Client: Which surface of the target does this nanobody cover?

Consultant: The site is a mostly helical patch, with both nonpolar and charged side chains, on the globin domain of the flavohemoprotein from Oceanobacillus iheyensis. All the structures and binding effects here come from computation rather than measurement.

Client: The target sequence is: VLLDKKTTEIIKATVPVLKEHGEAITKHFYKILLENNPELKNVFNQTNQRKGAQSKALANTVYAAAANIEKLEEILPHVKQIAHKHVSLNIKPEQYPIVGKYLLIAIKEVLGDAATDEIIEAWEKAYFVIADIFISVEK

The starting nanobody is: QLQLVESGGGLVQAGGSMRLSCAASGSVRYYTMGWHRQAPGKQRELVAAIVLERTTYDDSVKGRFTISRDNTKNTVYLQMNSLKVEDTAVYYCARSSLVDDRPRYWGQGTQVTVSS

In silico complex, binder last:
């Protein structure tokens, strides 16, 4: 079992609010990620015209994968497709914790008081499950 | 399901040195990693912490203990020099969550006993 029942229930309950604020979260995520990790600018700046759309697509795929964590086989082809796109952008396995950190901070800062410690901890757990899948697809 | 496993504890004479290791089943690079200790009859207290390039130490160990990490091995170390009897404690490795510095994950602890 990849996630406990409580964590899964929190994730499923909170996906709609994360999607509702999705654009704000991804814009804030992109900003704080690159401000605090300038070495990643080359990865994201290689396709400047599309970097906003790619960050939004990544975040939405993470939300969708997390919402369906119990049924991973049904969504695995879509997860694999997104992972292959990240390989082509040279996102390295060791960078997934960095990405996760700033995604979670962005969620916390955009949602404010609604992002309780319990919610953030649940999403951290889900993020690592999804990140491990991305890493496994990359080899 | 992050696992932290401490090792390297044992018996050592006062004035001696010892190095503790904390093997993590996941990344340590972008987290606050810490060593805490709990002496008999006392509350657990922070000994040393490391986040990115910054280290902090309790005043009682400053200059004698050094925290470090190897991000490629997902391992955190505590080098303890000039050990004193009052350093006797169970030493615990801890990792924060990604978003704050509070310890969220703990190892099982390793006993350090300093004899006179």

Residues are numbered sequentially along each chain, with no antibody scheme. What does the binder swap Tyr105 to His, in CDR3, do?

Consultant: It is predicted to bind worse, though with some doubt. A large aromatic ring becomes smaller and more polar, but neither design has a reliable position on the target, so no contact explains the result.

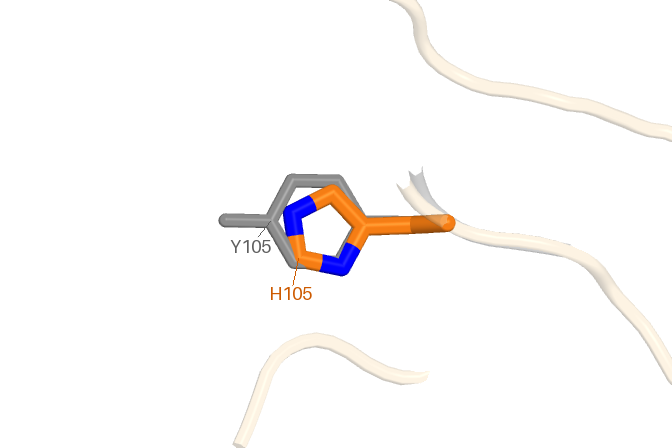
Tyr105 to His, with the old binder overlaid on the new pose, the old side chain gray and the new one orange; target residues, blue in close-ups, are too distant to appear. Here and below, any dashes link polar atoms that lie close in one sampled model; a bond that most other predictions lack is treated as absent in the text.

Client: What about Tyr30 to Arg, in CDR1?

Consultant: Probably worse binding, according to the prediction. The swap trades a flat ring for a flexible positive side chain, and the nanobody's placement stays uncertain.

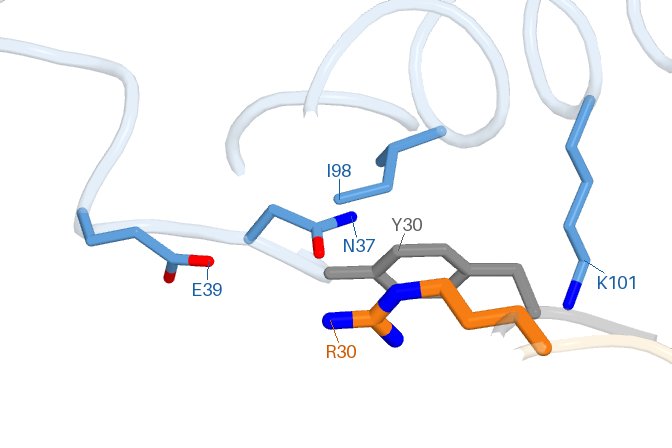
Tyr30 to Arg, with target Asn37, Glu39, Ile98 and Lys101.

Client: And Val99 to Phe, in CDR3?

Consultant: Here too the prediction leans toward worse binding. The extra nonpolar bulk does not settle the binder on any site.

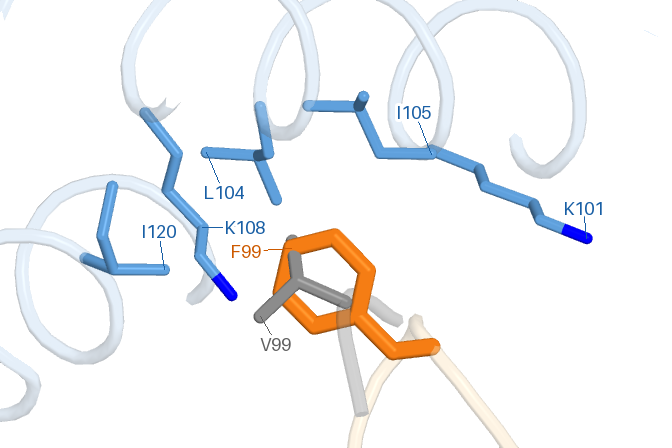
Val99 to Phe, with target Lys101, Leu104, Ile105 and Lys108.

Client: How does Val51 to Leu, in CDR2, fare?

Consultant: Predicted binding is about the same. One aliphatic side chain replaces another, and the complex is poorly defined with either.

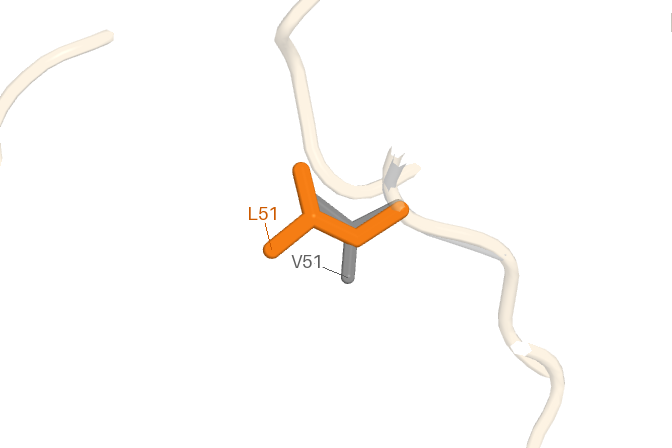
Val51 to Leu, with the old binder overlaid on the new pose and no target residue near enough to draw.

Client: What happens with Ser97 to Arg, in CDR3?

Consultant: This mutant is expected to bind much like the start. Arginine offers reach and a charge that serine lacks, but no dependable pairing with the target emerges.

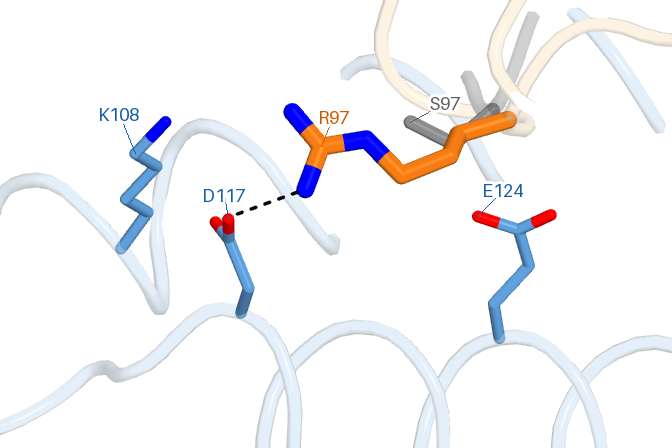
Ser97 to Arg, with target Lys108, Asp117 and Glu124.

Client: And Arg104 to Asp, in the same loop?

Consultant: It makes little difference to predicted binding. The charge is reversed, yet where the nanobody sits remains unresolved.

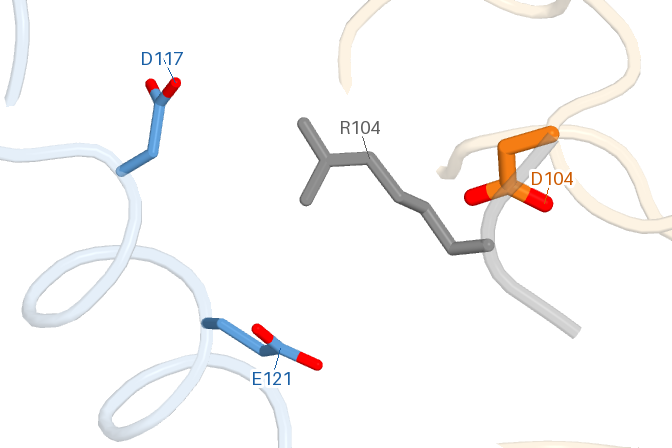
Arg104 to Asp, with target Asp117 and Glu121.

Client: What if Tyr30 to Arg, Val51 to Asp and Val99 to Phe come together?

Consultant: That mutant is predicted to bind worse, so the start remains the running best. There are no trustworthy contacts to compare. The swaps at 30 and 99 each look unfavorable alone, so the loss cannot be pinned on the binder's Asp51.

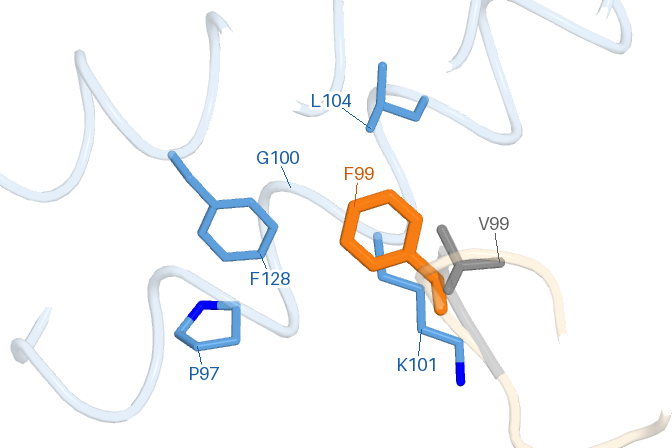
Val99 to Phe in the combined mutant, with the old binder overlaid on the new pose, and target Pro97, Lys101, Leu104 and Phe128.

Client: What if Leu52 to Phe, Val99 to Ile and Arg104 to Asp come together?

Consultant: That mutant is predicted to bind far better and becomes the running best, carrying all three swaps forward. The nanobody now has a well-defined position. Its Phe52, in CDR2, rests against target Pro93, Glu94 and Pro97, and its Ile99 meets target Ile105. Its Asp104 makes no consistent contact.

Aromatic rings sit well against prolines, and two isoleucines can shield each other from water. Since Arg104 to Asp does little alone, the two nonpolar swaps are the likelier cause, but neither is tested separately.

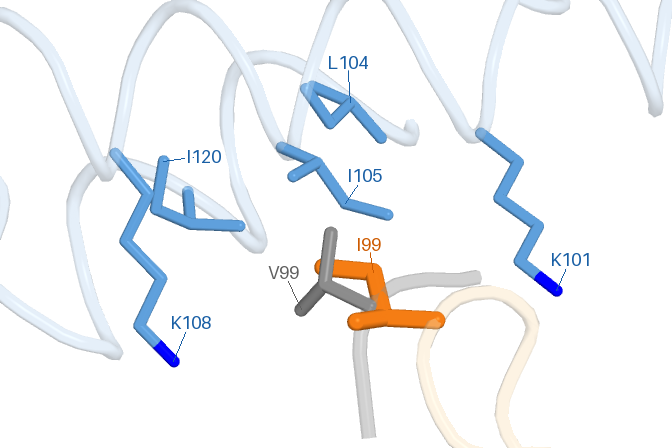
Val99 to Ile, with target Lys101, Leu104, Ile105 and Lys108.

Client: From there, how about Arg29 to His, Phe52 to Ile and Leu98 to Val, one in each CDR?

Consultant: Predicted binding is far worse, and the defined arrangement is lost. In the running best, binder Arg29 forms a salt bridge with target Asp132, binder Phe52 covers the prolines, and binder Leu98 nestles among target Pro97, Lys101, Glu124 and Phe128. Histidine is shorter than arginine and usually neutral, isoleucine has no ring, and valine reaches less far than leucine. Any of these could matter.

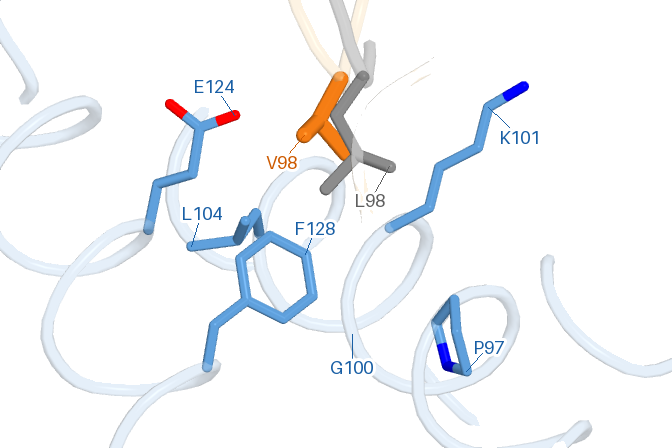
Leu98 to Val, with target Pro97, Lys101, Glu124 and Phe128.

Client: What does Ile99 to Trp do alone?

Consultant: It is predicted to bind far worse. The binder's isoleucine lies against target Ile105, whereas with tryptophan the nanobody cannot be placed reliably. The double ring may be too large for that spot.

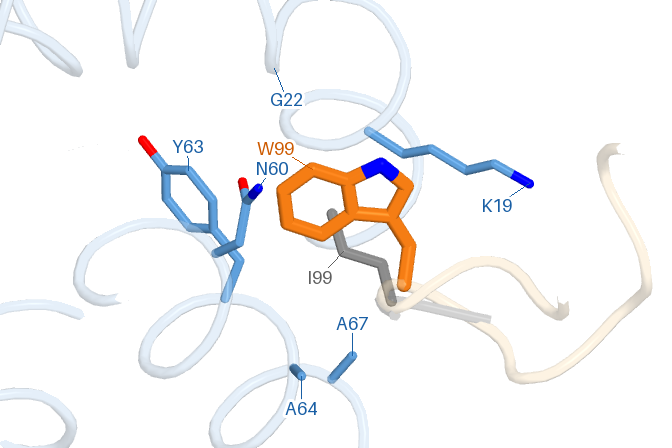
Ile99 to Trp, with the old binder overlaid on the new pose, and target Lys19, Asn60, Tyr63 and Ala64.

Client: And Ile99 to Phe?

Consultant: Again the prediction is far worse binding, so Ile99 stays. Its contact with target Ile105 gives way to an uncertain placement. Both aromatic replacements are hydrophobic, which suggests that size and shape matter here as well.

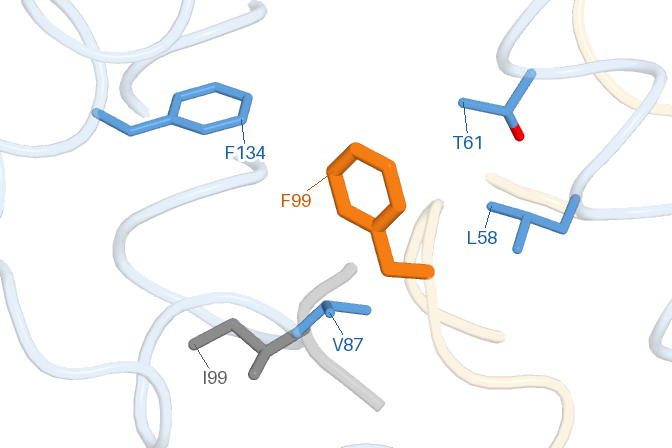
Ile99 to Phe, with the old binder overlaid on the new pose, and target Leu58, Thr61, Val87 and Phe134.

Client: How does Val51 to Gln fare?

Consultant: It is predicted to bind slightly better and joins the running best. Valine has no lasting contact, while the longer glutamine just grazes target Pro97. That extra reach may account for the small gain.

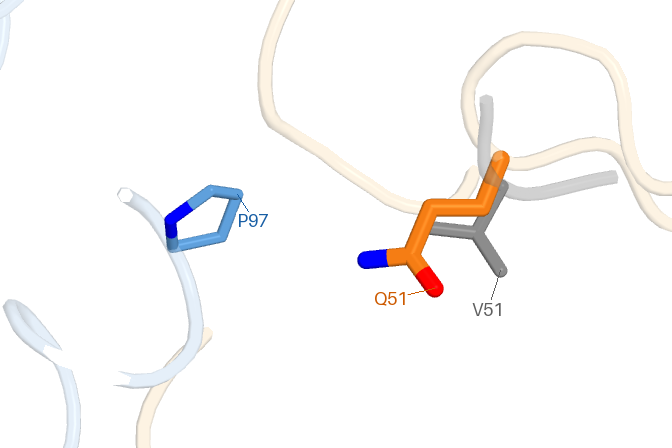
Val51 to Gln, with target Pro97.

Client: What about Arg54 to Lys, also in CDR2?

Consultant: Expected binding is essentially unchanged, and Arg54 stays. Both side chains are positive, and neither consistently reaches the target. Elsewhere, binder Arg29 gains contact with target Ile135, and binder Tyr30 with target Ala131, without evident benefit.

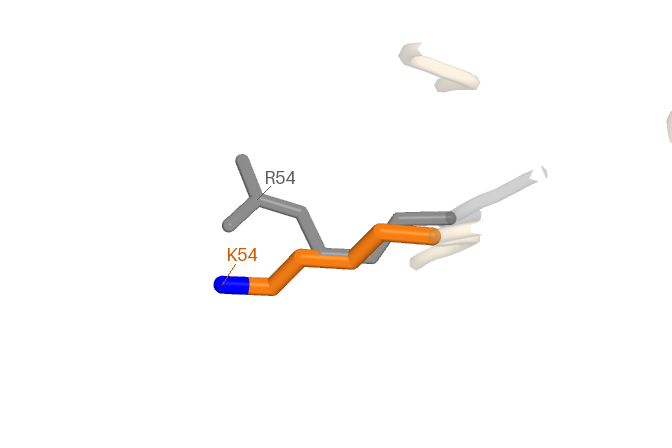
Arg54 to Lys, with no target residue close enough to show.

Client: And Thr32 to Val, in CDR1?

Consultant: This mutant is predicted to bind better and becomes the running best. Neither residue holds a contact with the target, so contacts do not explain the gain. Replacing a hydroxyl with a methyl keeps the size, and might help the loop settle against the rest of the nanobody.

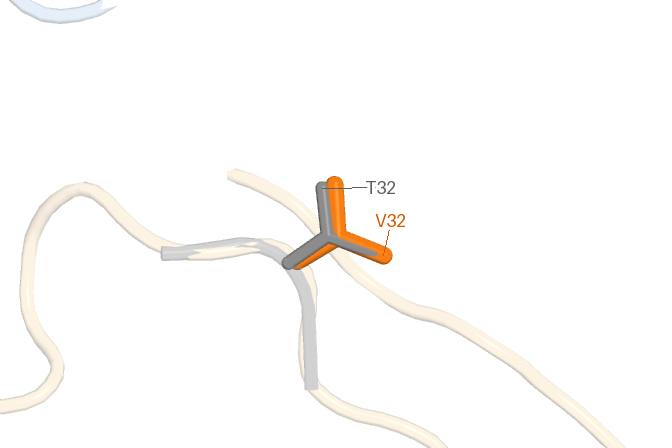
Thr32 to Val, with no target residue within drawing range.

Client: What happens with Tyr30 to Met?

Consultant: Far worse binding is predicted, so the tyrosine stays. It lies against target Tyr96, Pro97, Phe128, Ala131, Asp132 and Ile135, and hydrogen-bonds to both the side chain and backbone of Asp132. Methionine keeps part of that packing but loses Tyr96, Pro97 and the hydrogen bonds. Binder Tyr31 also stops packing against target Glu124.

There are gains: binder Gln1 hydrogen-bonds to target Lys125, while binder Leu98 touches target Gly100 and hydrogen-bonds through its backbone to target Glu124. Apparently these cannot replace a broad ring tipped with a hydroxyl.

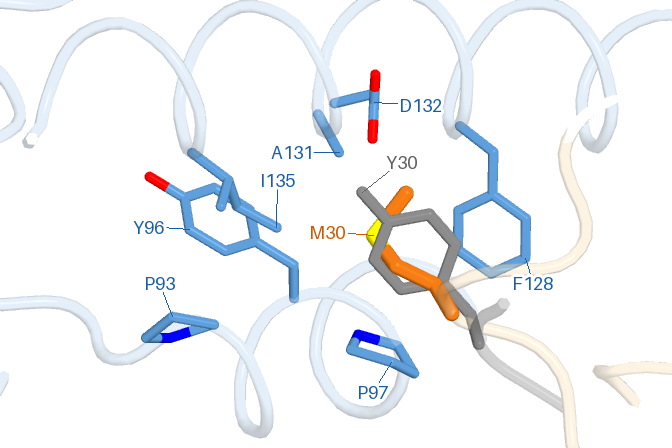
Tyr30 to Met, with target Tyr96, Pro97, Phe128, Asp132 and Ile135.

Client: How about Tyr31 to Val, Gln51 to Met and Asp101 to Trp together?

Consultant: The combination is predicted to bind far worse and is dropped. In the running best, Tyr31 in CDR1 hydrogen-bonds to target Glu124 and leans on it and Phe128, while Asp101 in CDR3 forms a salt bridge with target Lys101. The mutant has no dependable position. Valine lacks the ring and hydroxyl, tryptophan lacks the charge, and methionine lacks glutamine's amide, but their effects cannot be separated.

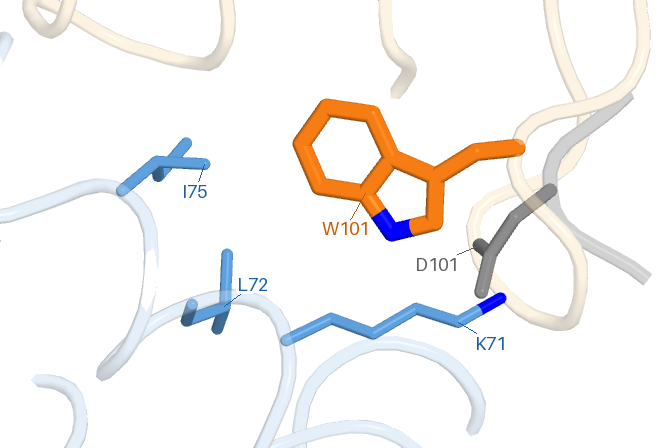
Asp101 to Trp, with the old binder overlaid on the new pose, and target Lys71, Leu72 and Ile75.

Client: What does Val32 to Ala do?

Consultant: Predicted binding holds about level, and Val32 stays. Neither residue steadily touches the target, though binder Tyr30 loses its hydrogen bond to the backbone of target Asp132. Since alanine does about as well, valine's advantage over threonine may come from shedding the hydroxyl rather than from filling space.

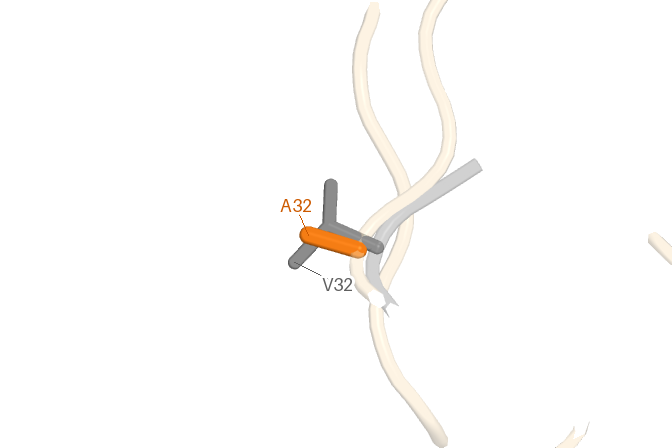
Val32 to Ala, with no target residue near enough to appear.

Client: Which design is best overall?

Consultant: The one with Thr32 to Val, Val51 to Gln, Leu52 to Phe, Val99 to Ile and Arg104 to Asp. It is predicted to bind far better than the start, with a confidently modelled interface.

Its sequence is: QLQLVESGGGLVQAGGSMRLSCAASGSVRYYVMGWHRQAPGKQRELVAAIQFERTTYDDSVKGRFTISRDNTKNTVYLQMNSLKVEDTAVYYCARSSLIDDRPDYWGQGTQVTVSS

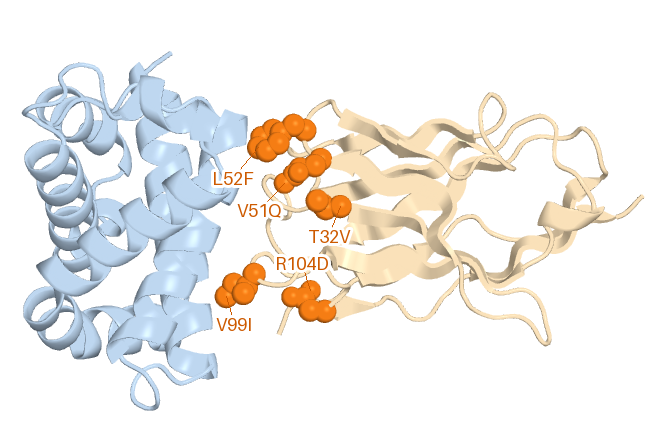
The whole final complex, with the target pale blue, the binder pale orange and the side chains that differ from the start as orange spheres.

Client: So what does this target want from a binder?

Consultant: The predictions favor aromatic and aliphatic packing on its helices, supported by matched charges. In CDR1, that means tyrosines at 30 and 31, which both contact target Phe128 and hydrogen-bond to target Asp132 and Glu124, respectively. In CDR2, it means a ring at 52 over target Pro93 and Pro97. In CDR3, it means leucine at 98 near target Pro97 and Phe128, and isoleucine at 99 against target Ile105.

Binder Asp101 pairs with target Lys101, and binder Arg29 with target Asp132, although that arginine also lies near the like charge of target Lys139. A small nonpolar residue at 32 is favored, as is glutamine at 51, slightly.

The clearest things to avoid are aromatic bulk at 99 and losing the tyrosine at 30. The predictions also discourage shrinking 29, 31, 52 or 98 and removing the charge at 101, though that evidence comes only from combined swaps.